# Nanobody variants against a Shinella DUF982 protein

Target, a DUF982 domain-containing protein from Shinella: MPTTHWNRKLGILLPGALRPRFIEDIGNAMYVLAELWPVTYGKAYQRALAFCARALEGRGSAVRARLAFIAAAREARVQIVS

Starting nanobody, numbered sequentially like the target: QVQLQESGGGLVQAGGSLRLSCAASGTISSNDGMGWYRQAPGKERELVASIRSDGSTNYADSVKGRFTISRDNAKNTVYLQMNSLKPEDTAVYYCAVLIYFPRLGLLVPYYWGQGTQVTVSS

Here is the predicted structure of the unmutated complex.
């Protein structure tokens, strides 16, 4: 049961990046949010951190983490390319 | 890629003791931690204890004074000494590697073992 993996990869274009980054692993999503994100605040950002962390702890839903990550991208105006 | 192997679970009477061991294979960063989580039937998985490579520790309130986490950095092995066990400690215990995210100061469980059953009878 893939509790930490998304069935479909998600492409994003971080500010200043020349190429999209493709994400299908919640650990990689957490790394992007924690270390590469353009901001460290925002309601959708905080939810995405929480849902990704819960999924990594075995307490969450990969689907909910994906939806929260997408909402954080919209909030931060990070382009979704897939 | 990190693989984790737990051992030391079993059945024990209330008031008894068990020692869990977990060996990690693969590369672990000097900033990362190791820890133990547990999940009782019908409950969410919860942190029991964690330890960083510098030896600093964190314990759930429910186990303070009864459980001791320790680490052998040369063997990449973490131990959980469980004393004064209670029926409420009955759960599957999971070893985890916790990855440190320095920008946010977060320590997050990332790699998991398969779990070992601990059953405490009254």
């Amino acid at each position: 049961m893939p509790t930490t993996h998304w069935n479909r990869k998600l492409g994003i274009l971080l500010p200043g990046a020349l190429r999209p980054r493709f994400i299908e692993d919640i650990g990689n999503a957490m790394y992007v949010l924690a270390e590469l994100w353009p901001v460290t605040y925002g309601k959708a950002y905080q939810r995405a951190l929480a849902f990704c962390a819960r999924a990594l702890e075995g307490r969450g839903s990969a689907v909910r983490a994906r939806l929260a990550f997408i909402a954080a991208a919209r909030e931060a105006r990070v382009q979704i390319v897939s | 890629q990190v693989q984790l192997q737990e051992s030391g679970g079993g059945l024990v009477q209330a008031g008894g003791s068990l020692r869990l061991s977990c060996a990690a294979s693969g590369t672990i960063s000097s900033n990362d931690g190791m820890g133990w989580y547990r999940q009782a039937p019908g409950k969410e998985r919860e942190l029991v204890a964690s330890i960083r490579s510098d030896g600093s520790t964190n314990y759930a309130d429910s186990v303070k004074g009864r459980f001791t986490i320790s680490r052998d950095n040369a063997k990449n092995t973490v131990y959980l000494q469980m004393n004064s066990l209670k029926p409420e400690d009955t759960a599957v215990y999971y070893c985890a590697v916790l990855i440190y995210f320095p920008r946010l100061g977060l320590l997050v469980p990332y790699y998991w073992g398969q779990g070992t059953q601990v059953t405490v009878s009254s």

Every structure and outcome here comes from computational prediction, not from experiment.

## 1. F101V

Is predicted binding lower or higher after F101V? Much lower. Phe101, in the binder's CDR3 loop, lies against the target's helical Met30, Tyr31, Ala34 and Glu35. Valine is probably too small to cover this patch, and the variant finds no reliable placement.

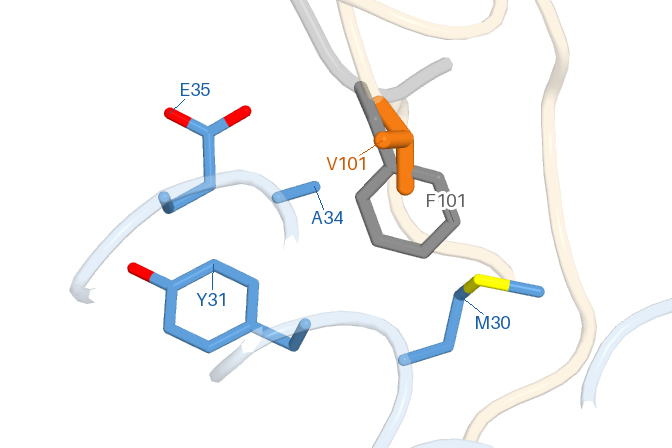
F101V beside target Met30, Tyr31, Ala34 and Glu35, with the old side chain gray, the new one orange and target residues blue. In every panel, a dashed line is a polar contact in that particular model; the text goes by what most predictions agree on, which may be fewer bonds.

## 2. R103E and L106F

What do R103E and L106F do to predicted binding? They weaken it sharply, leaving the complex uncertain. In CDR3, Arg103 hydrogen-bonds to the backbone of target Glu35 and Trp37, while Leu106 only grazes target Met30. Glutamate cannot donate such bonds and may repel Glu35, though the bulkier Phe106 could also contribute.

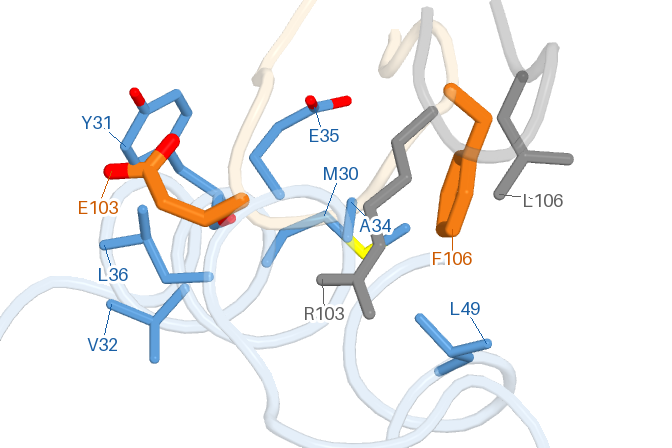
R103E and L106F overlaid on the earlier pose, near target Met30, Ala34 and Glu35.

## 3. G33A, F101Y and L106I

Would you expect G33A, F101Y and L106I to loosen the binder's hold? No, they are predicted to tighten it, and this variant becomes the running best. Tyr101 covers the same target patch as phenylalanine, Ile106 still skims target Met30, and position 33 in CDR1 makes no lasting contact. These similar contacts leave the gain unexplained.

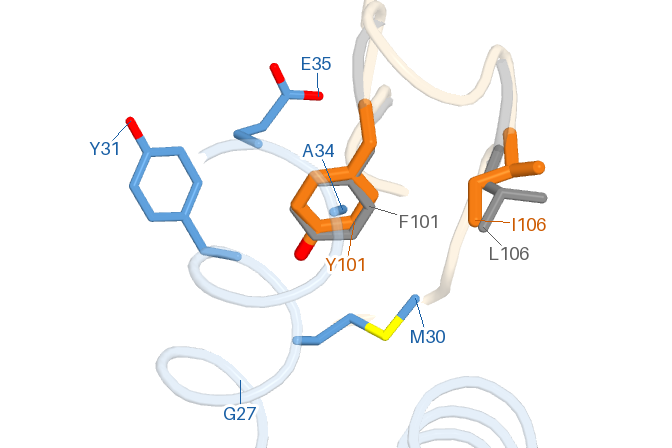
F101Y and L106I with target Gly27, Met30, Tyr31, Ala34 and Glu35.

## 4. I106L

How does I106L change predicted binding? It erodes it. Both side chains merely brush target Met30, so contacts offer no explanation. This lone reversal does show that isoleucine is favored here, perhaps because branching near the backbone steadies CDR3.

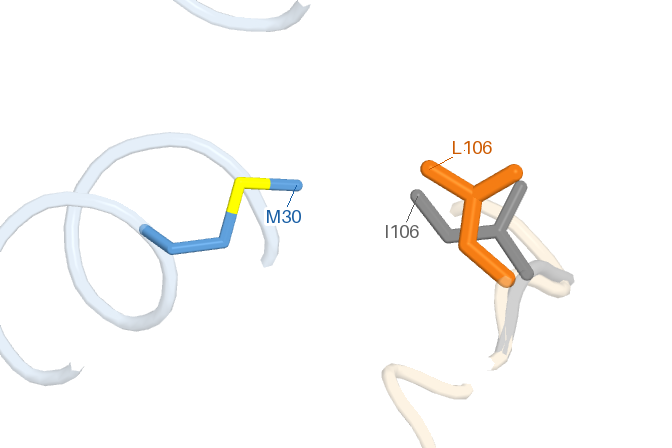
I106L beside target Met30.

## 5. Y101F, R103P and P109T

Relative to the running best, is the Y101F, R103P, P109T variant tighter or looser? Far looser in the prediction, with no dependable pose. The starting design accommodates Phe101, so suspicion falls more on the other mutations. Proline removes Arg103's hydrogen-bond donors, and threonine replaces the rigid Pro109 that rests against target Glu57.

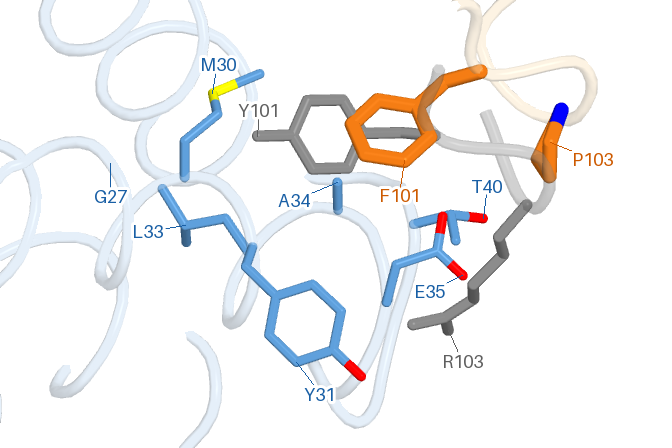
Y101F and R103P overlaid on the earlier pose, near target Tyr31, Ala34, Glu35 and Thr40.

## 6. L104D and P109L

Is computed binding lower or higher after L104D and P109L? Much lower, and the binder shifts position. Leu104 in CDR3 normally nestles among target Ala34, Thr40 and Leu49, a largely nonpolar site likely to disfavor a charge. Asp104 only grazes target Gln46, while residue 109 leaves target Glu57 and brushes Ala34.

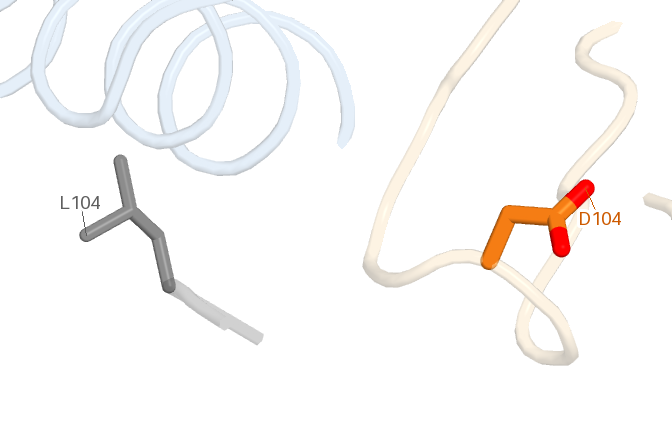
L104D with the old binder overlaid on the new pose and no target residue near enough to draw.

## 7. R103G and L104I

What do R103G and L104I do to modelled binding? They weaken it greatly, and no convincing complex emerges. Glycine strips away the arginine side chain that reaches target Thr40 and Trp37. Isoleucine stays hydrophobic but may fit the Leu104 site poorly; the two effects cannot be separated.

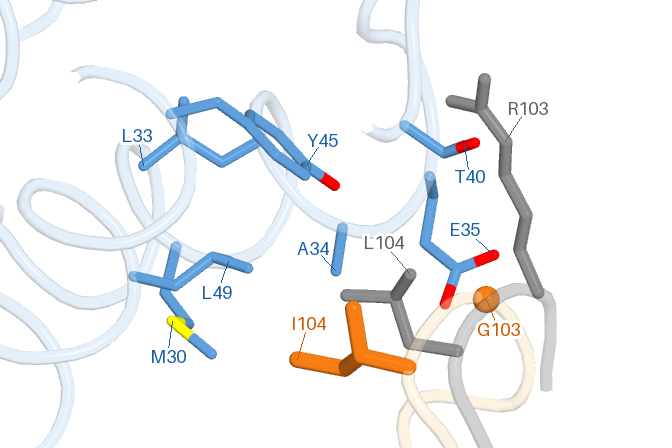
R103G and L104I with target Ala34, Glu35, Thr40 and Leu49.

## 8. L104Q

Would you expect L104Q to loosen the hold? Yes, the predicted hold loosens. Gln104 keeps contact with target Ala34 and gains a hydrogen bond to Tyr45, but loses Thr40 and Leu49. The new polar bond apparently does not repay the lost hydrophobic packing.

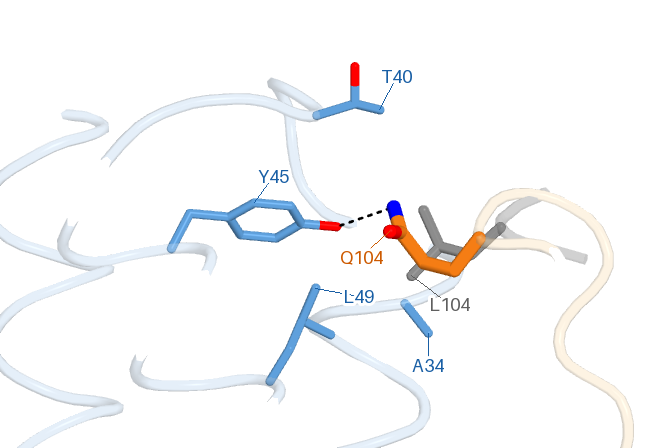
L104Q among target Ala34, Thr40, Tyr45 and Leu49.

## 9. P102K, P109I and Y110F

How do P102K, P109I and Y110F change predicted binding? They erode it severely, leaving the binder's placement unclear. Pro102 and Pro109 touch target Glu35 and Glu57 respectively, and Tyr110 lies over target Gly27. Losing both prolines may make CDR3 too flexible, though the missing tyrosine hydroxyl could also matter.

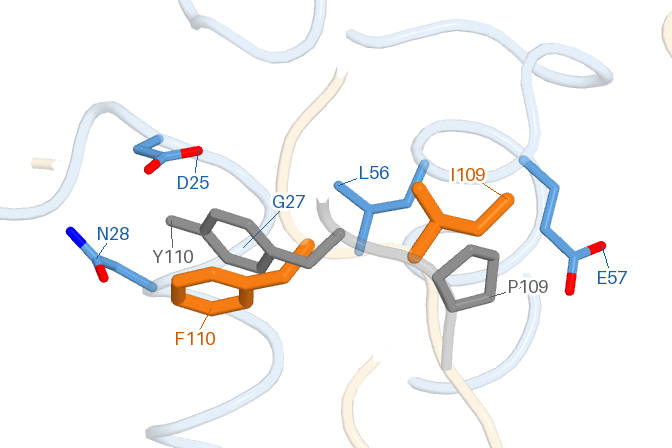
Y110F and P109I near target Asp25, Gly27, Leu56 and Glu57.

## 10. P102V and V108T

Is the P102V, V108T variant tighter or looser than the running best? It is predicted to be far looser. Val102 trades packing against target Glu35 for a backbone hydrogen bond, and Thr108 keeps valine's contact with target Leu56. In the binder's framework, Arg45 now touches target Pro2, while Trp112 loses contact with Glu57. A less rigid loop or a polar group against leucine could be responsible.

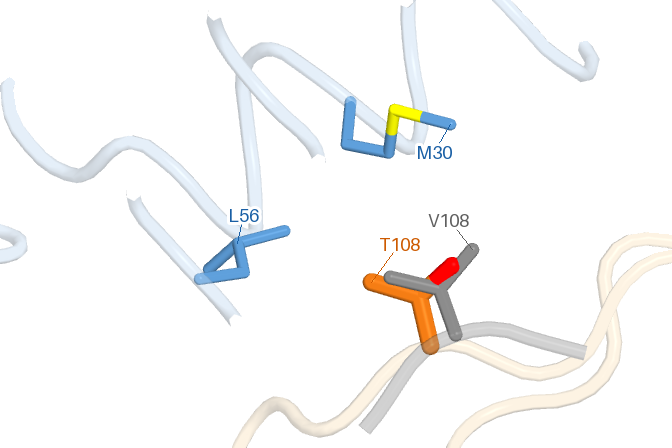
V108T beside target Met30 and Leu56.

## 11. S30D and L107Y

Is predicted binding lower or higher after S30D and L107Y? Higher, and both mutations join the running best. Neither position 30 in CDR1 nor position 107 in CDR3 touches the target consistently, before or after. Any benefit is presumably indirect, perhaps through loop shape, and cannot be assigned to either one.

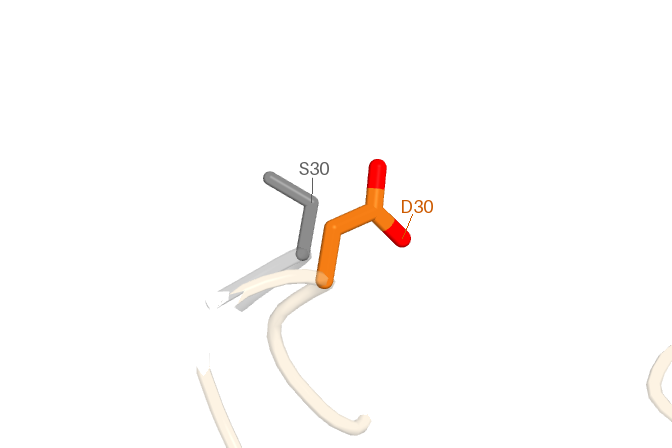
S30D, with no target residue close enough to show.

## 12. P102I and Y110E

What do P102I and Y110E do to computed binding? They weaken it. In the running best, Tyr110 hydrogen-bonds to target Asp25 and touches Gly27 and Leu56. Glu110 keeps only Leu56, plausibly repelled by Asp25. Ile102 swaps packing for a backbone bond to target Glu35, and the binder's Val108 loses contact with Leu56.

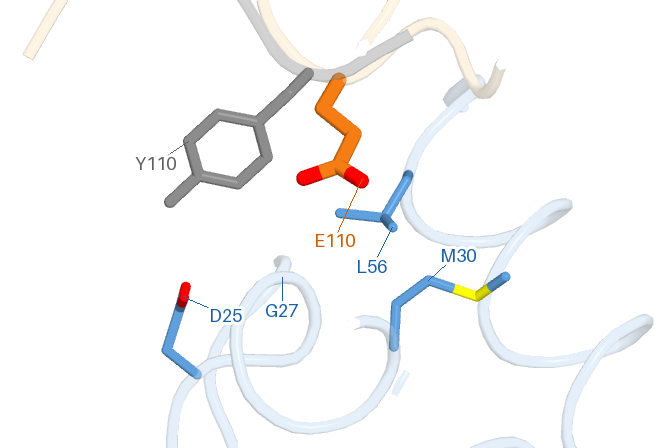
Y110E near target Asp25, Gly27 and Leu56.

## 13. D32R, R103G and Y110L

Would you expect D32R, R103G and Y110L to loosen the hold? Yes, drastically in the prediction, which yields no trustworthy pose. Asp32 in CDR1 has no stable target contact to lose. The likelier costs are Arg103's side-chain bonds to the target backbone and Tyr110's bond to target Asp25.

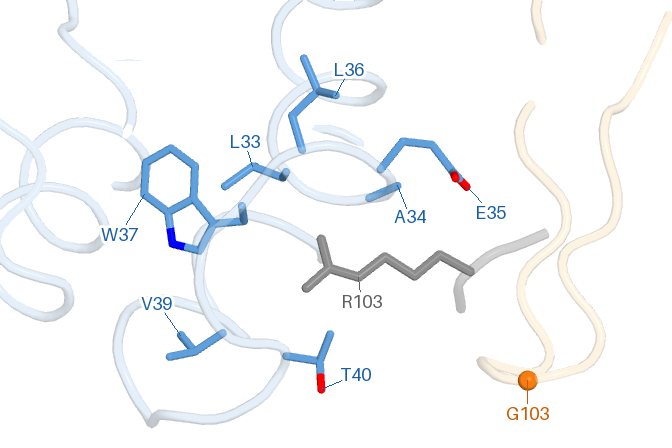
R103G overlaid on the earlier pose, near target Glu35, Trp37 and Thr40.

## 14. Y101S, P102D and R103Y

How do Y101S, P102D and R103Y change modelled binding? They erode it heavily, and the pose is unresolved. All three positions contact target Glu35. Serine gives up the aromatic surface, aspartate brings a like charge near that glutamate, and tyrosine probably cannot reproduce arginine's hydrogen bonds.

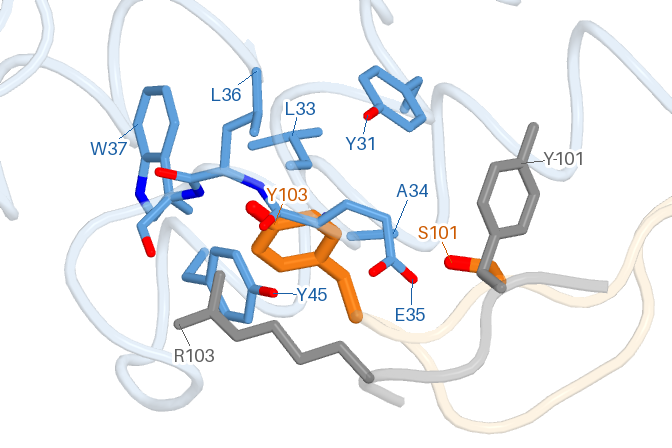
R103Y and Y101S overlaid on the earlier pose, near target Tyr31, Ala34, Glu35 and Trp37.

## 15. Y101H and Y110F

Against the running best, is the Y101H, Y110F variant tighter or looser? Much looser by prediction, with no settled binding mode. Histidine is smaller and more polar than tyrosine, so it may cover target Met30 and Tyr31 poorly. Phe110 lacks the hydroxyl that bonds to target Asp25.

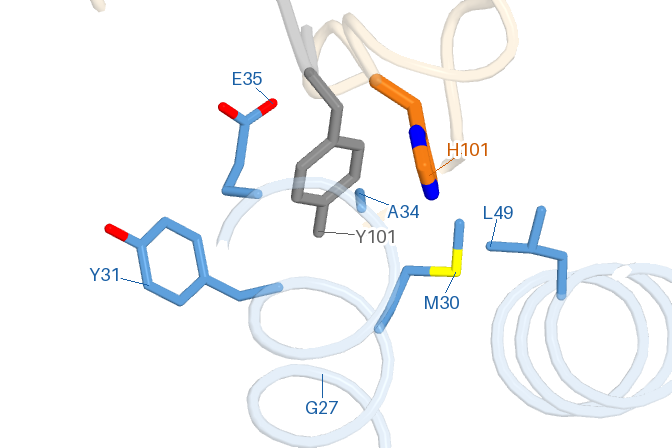
Y101H overlaid on the earlier pose, near target Met30, Tyr31, Ala34 and Glu35.

## 16. Y101F and Y110L

Is predicted binding lower or higher after Y101F and Y110L? Lower. Phe101 preserves tyrosine's contacts, but Leu110 loses target Asp25 and Gly27, keeping only Leu56. The binder's Val108 also moves from target Ala53 and Leu56 to Met30. This points toward position 110, without isolating it.

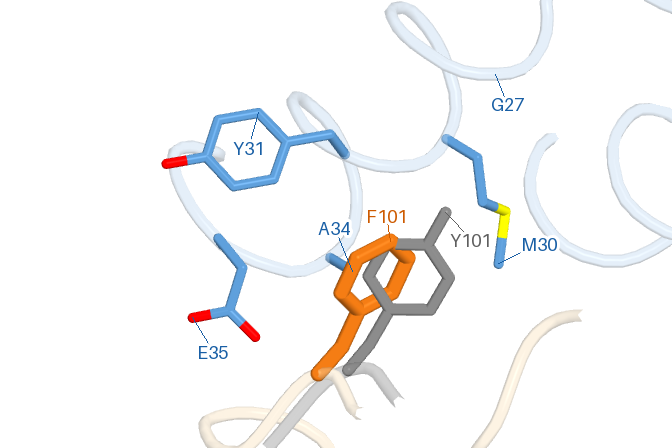
Y101F with target Met30, Tyr31, Ala34 and Glu35.

## 17. R103Q, V108N and Y110T

What do R103Q, V108N and Y110T do to predicted binding? They weaken it greatly, leaving no credible pose. Glutamine lacks arginine's reach and charge, asparagine is a polar replacement facing target Ala53 and Leu56, and threonine is probably too short to reach target Asp25. Each could contribute.

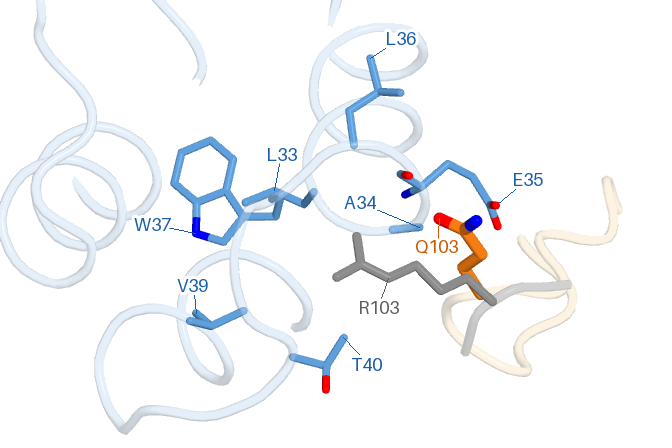
R103Q overlaid on the earlier pose, near target Glu35, Trp37 and Thr40.

## 18. Y110R

Would you expect Y110R to loosen the hold? No, the predicted hold tightens, making this the running best. Arg110 forms a salt bridge with target Asp25 where tyrosine made a hydrogen bond, and it still lies over Gly27. The charge pairing seems to outweigh the lost contact with target Leu56.

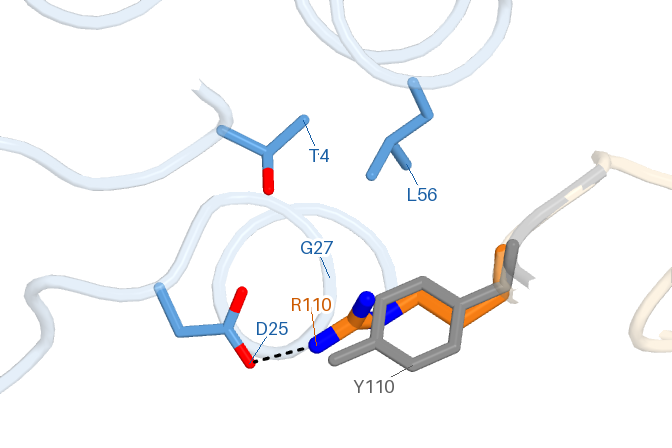
Y110R with target Thr4, Asp25, Gly27 and Leu56.

## 19. Y101D, P102K and P109K

How do Y101D, P102K and P109K change computed binding? They erode it severely, and the binder cannot be placed reliably. Aspartate replaces the ring beside target Glu35 with a like charge. The lysines might pair with target Glu35 and Glu57, but any such benefit apparently fails to offset losing the ring and both prolines.

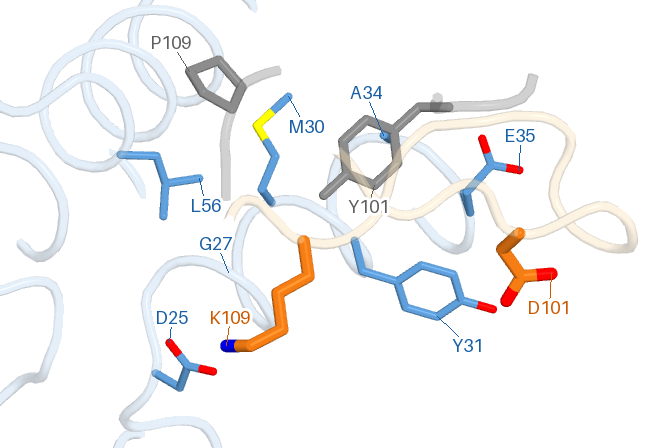
Y101D and P109K overlaid on the earlier pose, near target Met30, Tyr31, Glu35 and Leu56.

## The best design and what the target wants

The best design overall is variant 18, carrying S30D, G33A, F101Y, L106I, L107Y and Y110R. Its interface is modelled with confidence, and its predicted binding is far stronger than the starting design's.

Final sequence: QVQLQESGGGLVQAGGSLRLSCAASGTISDNDAMGWYRQAPGKERELVASIRSDGSTNYADSVKGRFTISRDNAKNTVYLQMNSLKPEDTAVYYCAVLIYYPRLGIYVPRYWGQGTQVTVSS

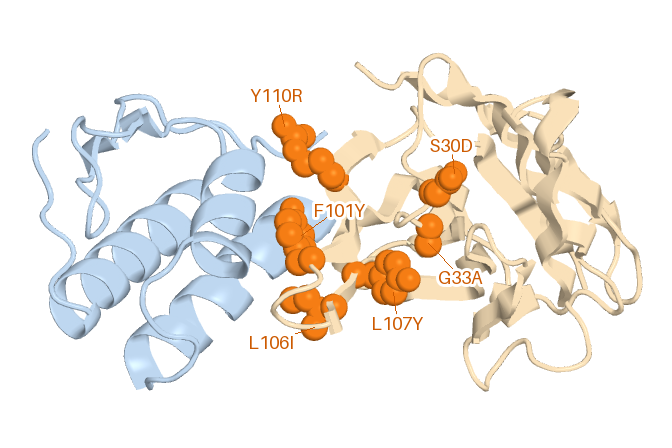
The whole final complex, with the target pale blue, the binder pale orange and side chains that differ from the start as orange spheres.

The predictions favor an interface carried mainly by CDR3. They call for a large aromatic ring at 101 against target Met30, Tyr31, Ala34 and Glu35, leucine at 104 against Ala34, Thr40 and Leu49, and arginine at 110 paired with Asp25. Isoleucine is preferred over leucine at 106, despite minimal contact.

They also favor keeping Arg103 for its bonds to the target backbone, Val108 against target Ala53 and Leu56, and the prolines at 102 and 109, although none of these is changed alone. The framework contacts go untested: the binder's Glu44 forms a salt bridge with target Arg59, and Trp112 touches target Met1 and Glu57 and bonds to the backbone of Leu56.

On this predicted evidence, avoid small side chains at 101, polar ones at 104 or 108, and acidic ones facing the target's Asp25 or Glu35.